A nanobody against GrpE, one candidate at a time

Let's begin with the surface that our nanobody covers. The target is Protein GrpE from Pseudomonadota, the nucleotide exchange factor for the chaperone DnaK. The site runs across helices, strands and loops, mixing small residues and leucines with charged arginines and glutamates. All the structures and binding outcomes we discuss are computed predictions, not laboratory measurements.

Here is the target: MASDPTAGGAPADMPADADPSLDIPPKPESAAELQQLVDQLQAEKADLQDKQLRALAEAQNVRRRAQQDIEKERKFGIERFARDALSVADNLGRALSALPADLEAVDPALRNVIVGVQATERELQSVLERHGVTRVEALGQPFNAEFHQAMMEVEDSTVPTGTIVQELVPGYLLAGRLLRAAMVAVSKGGPAVRAPSNEN

And here is the starting nanobody: QLQLVESGGGLVQAGGSMRLSCAASGTSPLPVMGWHRQAPGKQRELVAKIMDDFPLYPDSVKGRFTISRDNTKNTVYLQMNSLKVEDTAVYYCAARRSYHGPEYQWGQGTQVTVSS

Backbone model:
Amino acid sequence: MASDPTAGGAPADMPADADPSLDIPPKPESAAELQQLVDQLQAEKADLQDKQLRALAEAQNVRRRAQQDIEKERKFGIERFARDALSVADNLGRALSALPADLEAVDPALRNVIVGVQATERELQSVLERHGVTRVEALGQPFNAEFHQAMMEVEDSTVPTGTIVQELVPGYLLAGRLLRAAMVAVSKGGPAVRAPSNEN
Amino acid sequence: QLQLVESGGGLVQAGGSMRLSCAASGTSPLPVMGWHRQAPGKQRELVAKIMDDFPLYPDSVKGRFTISRDNTKNTVYLQMNSLKVEDTAVYYCAARRSYHGPEYQWGQGTQVTVSS
Repeated sequence: MASDPTAGGAPADMPADADPSLDIPPKPESAAELQQLVDQLQAEKADLQDKQLRALAEAQNVRRRAQQDIEKERKFGIERFARDALSVADNLGRALSALPADLEAVDPALRNVIVGVQATERELQSVLERHGVTRVEALGQPFNAEFHQAMMEVEDSTVPTGTIVQELVPGYLLAGRLLRAAMVAVSKGGPAVRAPSNEN
Repeated sequence: QLQLVESGGGLVQAGGSMRLSCAASGTSPLPVMGWHRQAPGKQRELVAKIMDDFPLYPDSVKGRFTISRDNTKNTVYLQMNSLKVEDTAVYYCAARRSYHGPEYQWGQGTQVTVSS
């Protein structure tokens, strides 16, 4: 009859692992030692699985944020270049607006140059549109500080006060966001703007 | 100087149709042409715009109005179908001589009246 001195719950007698250089697996000395090793390995496995899940979640969050940043750059990455290009568009537009209405009265050689410049402006409009740069609607609209900048007031009693009666400098949007406000003249001396409740 | 002359307005019954025309002077191409309207006591509003061959319409007239142009006559048209009493207004032709310039030229307007 062997007495079992471990019945009192004294410190577990856990031997050091055998030499790991051999193919022979370590021999646990008791069922209690084996169970303790299993518990330790299960705890390590659970910890590693938890770390793996957190790393995967972090990777997914980083990927999601990166995709959002890429989409933002695709829409708005050209903002500074587009803003600088607007002065070129302004000058080209003003030059072409100054041409006579009847190009038949213009020297034929000069007319060919003018046609080339008109084609250049058409291509610039196409490039701007393709990249999401579109013109702000202003003339005849009520003034809206989101899109317009009032530079002067003009007496006009025939339209409600605050109606845009002249576009001085065109405004532009980039992918729906304001790139440059339209600079406008607004009316004064007309009927007051109606209340939001429509009473016509 | 660019001149715009509207024609084709008048009286029409609700549900009817009407075609407006606007002839531009000169031979210079007009990259942007369009129609605006102003009813009594209301702000002037865009009705249709055409840049080159690309029309644009506000929702209030989409599907009922069609803008088109004839470059050989330097003329723009507004076909208005399924007219409603609220379409009653003075209709103005507008044009720009460049894509990016600020200057608009306006016609004198033509009255369209839709009776119930």

Residues are numbered sequentially along each chain, not by an antibody scheme. The binder's CDR3 loop lies against the target's helices around Gly93 and Glu121 and reaches the strand carrying Arg135. CDR1 meets the target loop around Ala101, while CDR2 and the framework reach the loop around Glu137 and Leu139. We compare each candidate with the reference, meaning the best design so far, which at first is the starting nanobody.

We begin with R96D, in CDR3, which underperforms badly in silico. The binder's Arg96 rests against the target's Arg135 despite their shared positive charge. Aspartate offers an opposite charge, yet the candidate has no dependable binding pose. Charge pairing alone doesn't explain this; perhaps arginine's particular shape supports the packing or the loop.

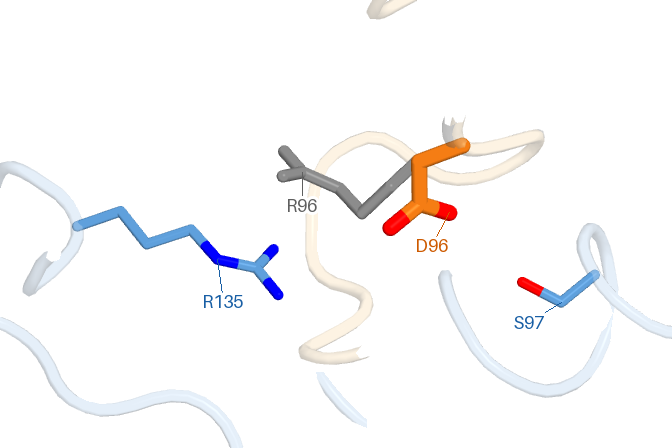
R96D laid onto the reference pose near target Ser97 and Arg135, with the old side chain gray, the new one orange and target residues blue. These views use one predicted model apiece and draw its polar contacts as dashes; the text goes by what most predictions agree on, which may be fewer bonds.

Next door, R97F also underperforms by a wide margin. The binder's Arg97 lies against target Ser97 and hydrogen-bonds to the backbone of Ser97 and Leu99. With phenylalanine, the nanobody's placement becomes uncertain. A phenyl ring cannot donate those bonds, which is the likely trouble.

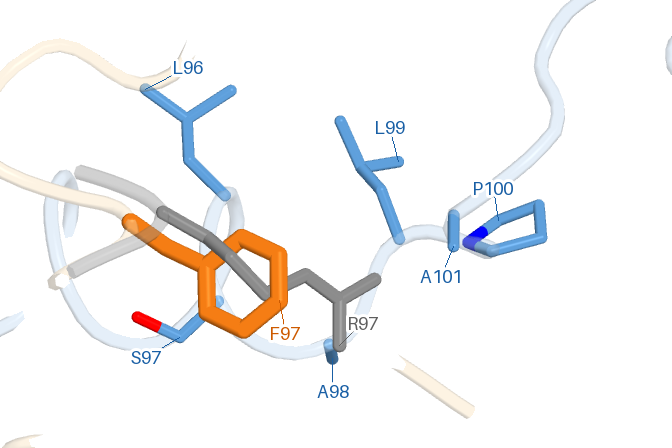
R97F overlaid on the reference pose, beside target Ser97 and Leu99.

Now take a pair of CDR3 changes, H100F+P102S. In silico, it severely underperforms the reference. The binder's His100 nestles among target Ala89, Glu121, Leu124 and Gln125, hydrogen-bonding to the glutamate and glutamine, while its Pro102 leans on target Leu168 and Pro170. The candidate gives up both a polar ring and a rigid proline, and no convincing complex emerges. This comparison cannot divide the blame.

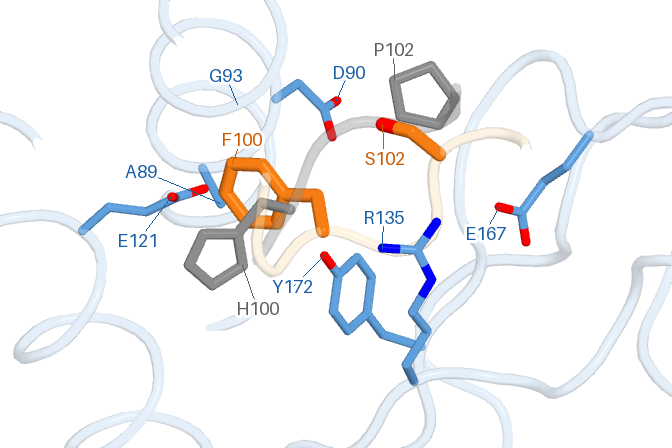
H100F+P102S on the reference pose, with target Ala89, Glu121 and Glu167.

With S98G, the nanobody underperforms heavily. Its Ser98 sits close against target Gly93, hydrogen-bonding to that residue's backbone and to target Ser97. Glycine removes the hydroxyl and makes the loop more flexible, and either effect could explain why the candidate finds no settled position.

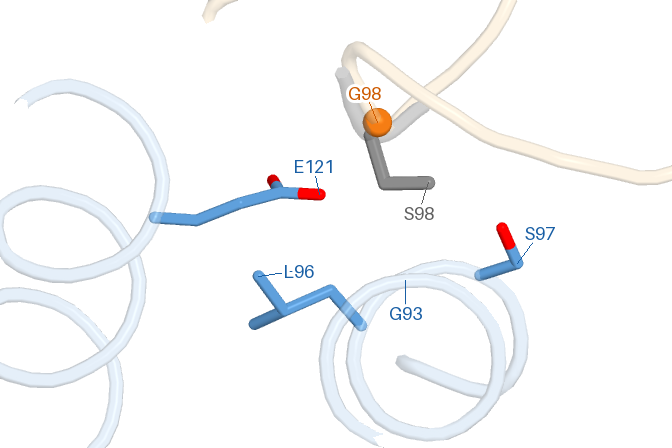
S98G placed on the reference pose, next to target Gly93 and Ser97.

What about Y99K? It underperforms sharply in silico. The binder's Tyr99 packs against target Glu121, Arg122 and Gln125 and hydrogen-bonds to Arg122, while its backbone bonds to Glu121 and Arg135. The lysine version cannot be placed reliably, plausibly because it loses the broad ring and brings a positive charge near Arg122.

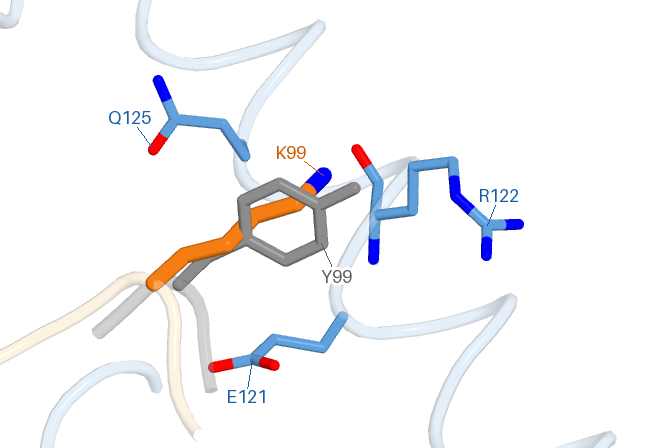
Y99K superimposed on the reference pose, among target Glu121, Arg122 and Gln125.

The candidate P29G+Y99F greatly underperforms as well. Pro29, in the binder's CDR1, has no lasting contact with GrpE, though it may stiffen its loop. Phenylalanine keeps the ring of Tyr99 and drops its hydroxyl. The resulting pose is doubtful, and either change, or both, could be responsible.

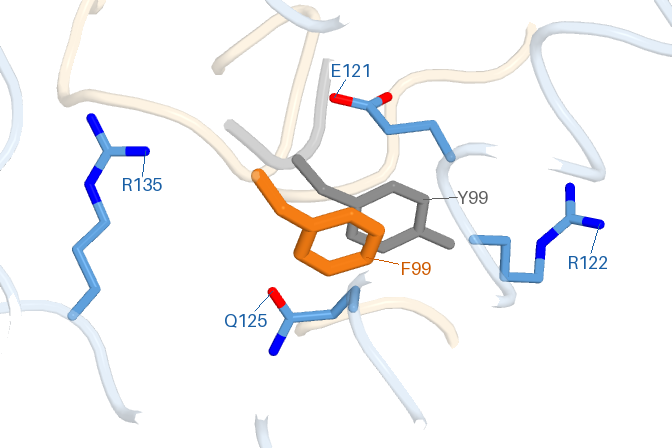
Y99F on the reference pose, with target Glu121, Arg122, Gln125 and Arg135.

We come to S28N+R97K, which outperforms the reference in silico. In CDR1, Ser28 simply rests on target Leu103. Asn28 keeps that contact, packs against target Ala101, pairs backbone to backbone with it, and hydrogen-bonds to target Gln118. Lys97 preserves arginine's bonds to the target backbone, as another long donor might. Elsewhere, the binder's Ser98 gains contact with target Leu96, and Tyr99 loses its hydrogen bond to target Arg122. The amide's extra reach is an appealing explanation, but neither change is tested alone. Both go forward in the new reference.

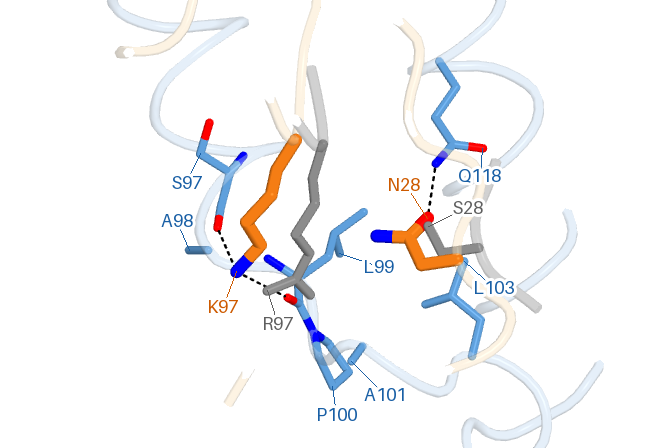
S28N+R97K with target Ser97, Leu99, Ala101, Leu103 and Gln118.

On that background, P102S alone comes out about level. The binder's Pro102 here only grazes the target around Glu167 and Pro170. Serine packs against both and hydrogen-bonds to the Glu167 backbone. Meanwhile, the binder's Thr27 loses contacts with target Leu103 and Glu104, and Arg96 stops packing against target Arg135. The gains and losses may cancel, and the reference keeps its proline.

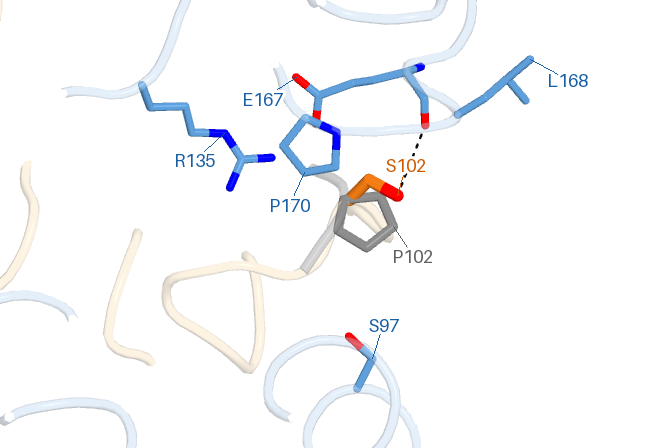
P102S beside target Arg135, Glu167, Leu168 and Pro170.

Moving to CDR2, K49A underperforms by a long way. The binder's Lys49 forms a salt bridge with target Glu137. Alanine has neither the charge nor the reach for it, and the complex becomes poorly defined, suggesting that this bridge helps orient the nanobody.

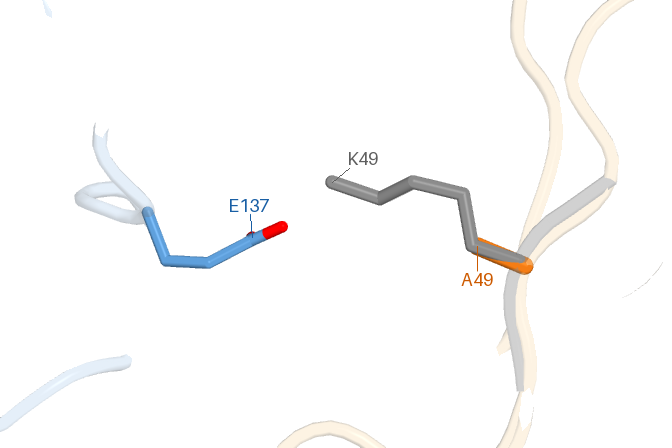
K49A laid onto the reference pose, opposite target Glu137.

Next is H100F by itself, and in silico it underperforms drastically. This time we have a pose to inspect. The binder's Phe100 keeps histidine's packing partners and its backbone bond to target Glu121, and even reaches target Leu128 and Tyr172. But the side-chain hydrogen bond to Glu121 disappears, and CDR1 loses contacts with target Ala101 and Leu103. Extra hydrophobic packing apparently cannot make up for depriving the glutamate of a polar partner. This change could also account for the earlier H100F+P102S result.

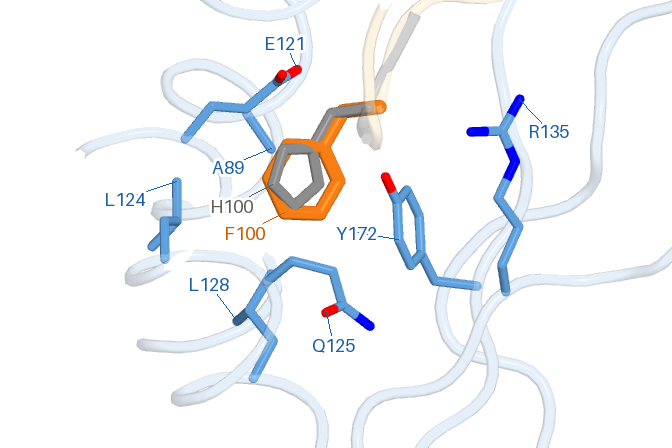
H100F among target Ala89, Glu121, Leu124, Leu128 and Tyr172.

Combining Y99F+H100F gives a candidate that underperforms markedly. Both binder positions stay aromatic, but the rings that face the target's Glu121 helix lose their polar groups, and no clear binding arrangement remains. Since H100F is so costly alone, we learn little about the tyrosine hydroxyl.

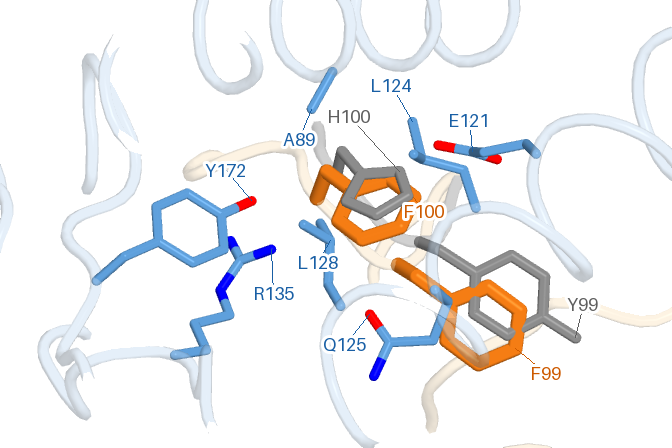
Y99F+H100F overlaid on the reference pose, near target Glu121, Leu124 and Gln125.

Then we have G26Q+G101H, which underperforms the reference by a large amount. The binder's Gly26 just brushes target Ala101 and Asp102, whereas its Gly101 makes a backbone hydrogen bond to target Arg135. With side chains added, the pose is unresolved. Crowding or backbone strain could be the cause, at either position.

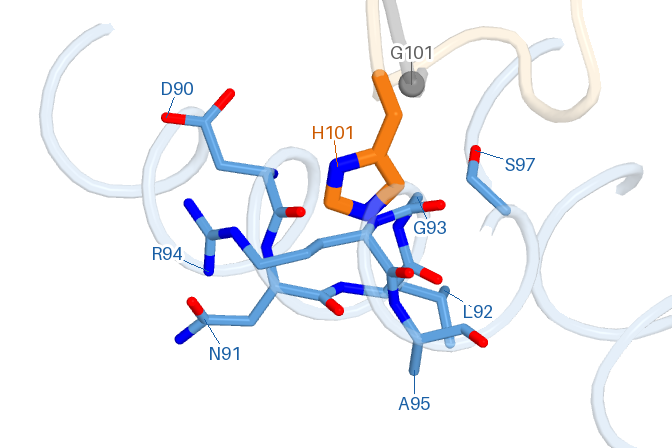
G101H on the reference pose, beside target Asp90, Gly93, Arg94 and Ser97.

Back in CDR2, F54S outperforms the reference in silico. Neither phenylalanine nor serine at this binder position stays in touch with GrpE, although His100, over in CDR3, gains packing against target Tyr172. The local contacts don't explain the improvement; a small polar residue may simply suit this loop better. Ser54 joins the reference.

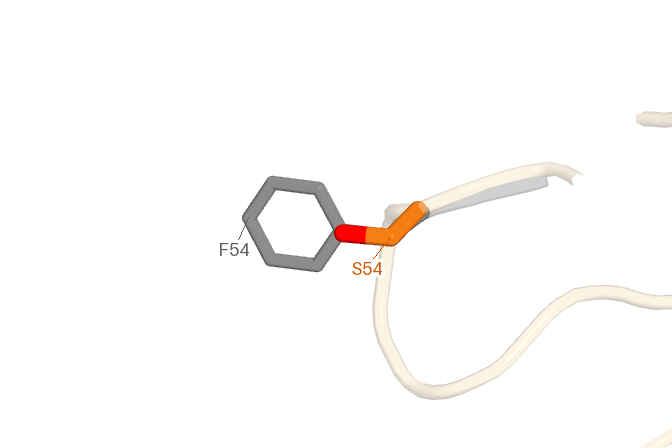
F54S, with no target residue near enough to be drawn.

Consider D52Y+R96M. This candidate strongly underperforms. The binder's Asp52 forms a salt bridge with target Arg122, and its Arg96 still lies against target Arg135. Both replacements are neutral, and the prediction offers no trustworthy pose. Losing the bridge is a reasonable suspect, but so is losing arginine, given the R96D result.

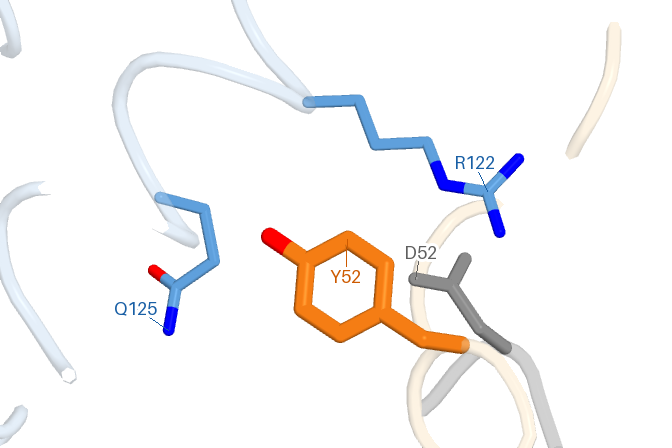
D52Y placed on the reference pose, facing target Arg122 and Gln125.

P102S returns, now alongside Ser54, and it outperforms the reference in silico. Where the binder's proline only packs against target Glu167, serine both packs and hydrogen-bonds. The framework contacts shift too: Leu2 meets target Ala101, and Gln43 exchanges target Val193 for Thr163 and a bond to the Gln141 backbone. The binder's Ser98 and Trp106 lose their packing against target Leu96 and Leu139, respectively. Serine also bonds to Glu167 in the earlier, level candidate, so its benefit seems to depend on the surrounding design. We carry it forward.

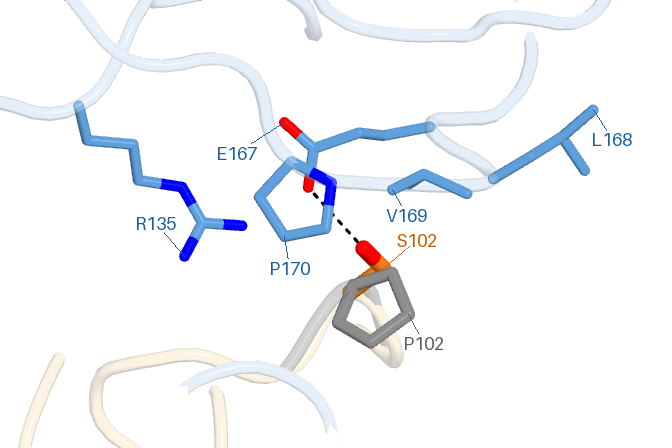
P102S alongside target Glu167, Leu168 and Pro170.

Applied to this reference, Y99K underperforms steeply in silico. The binder's Tyr99 still lies across target Glu121, Arg122 and Gln125, and lysine again leaves the placement in doubt. Tyrosine has no hydrogen bond to Arg122 here, which points toward lost ring packing or unwelcome charge as the cause.

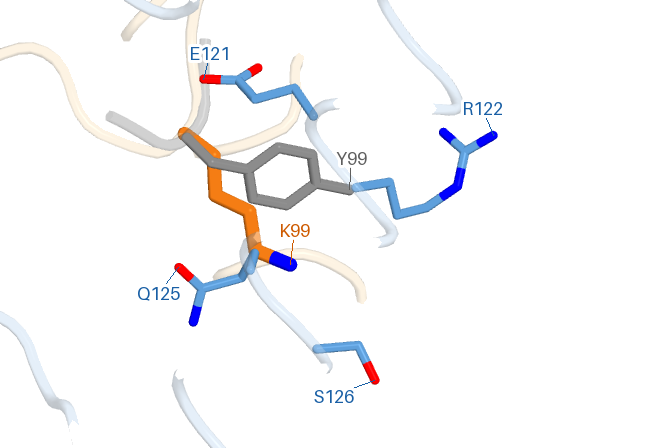
Y99K superimposed on the reference pose, near target Glu121, Arg122, Gln125 and Ser126.

The best design of the series is therefore S28N+F54S+R97K+P102S. It far outperforms the starting nanobody in silico, and its interface is predicted with confidence.

Its sequence is: QLQLVESGGGLVQAGGSMRLSCAASGTNPLPVMGWHRQAPGKQRELVAKIMDDSPLYPDSVKGRFTISRDNTKNTVYLQMNSLKVEDTAVYYCAARKSYHGSEYQWGQGTQVTVSS

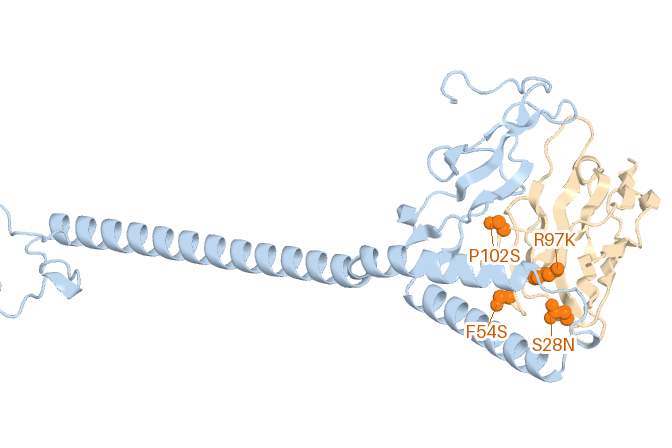
The whole final complex, with GrpE pale blue, the nanobody pale orange and side chains that differ from the start as orange spheres.

So what does GrpE want from a binder? The predictions favor an interface carried by CDR3, with polar groups in specific places. That means arginine at binder position 96, a long donor such as lysine at 97 for the target backbone, and a small hydroxyl at 98 against target Gly93. It means tyrosine at 99 and histidine at 100 along the target's Glu121 helix. Glycine is the cautious choice at 101, and serine at 102 can help in a suitable background.

Around that core, the predictions favor lysine at binder position 49 for target Glu137, and serine over phenylalanine at 54. Asparagine at 28 and aspartate at 52 also look useful, though their evidence comes from paired changes. What the predictions warn against is swapping a hydrogen-bond donor for a plain hydrophobic ring at 97 or 100, trimming away the side chain at 49 or 98, and placing aspartate at 96 or lysine at 99.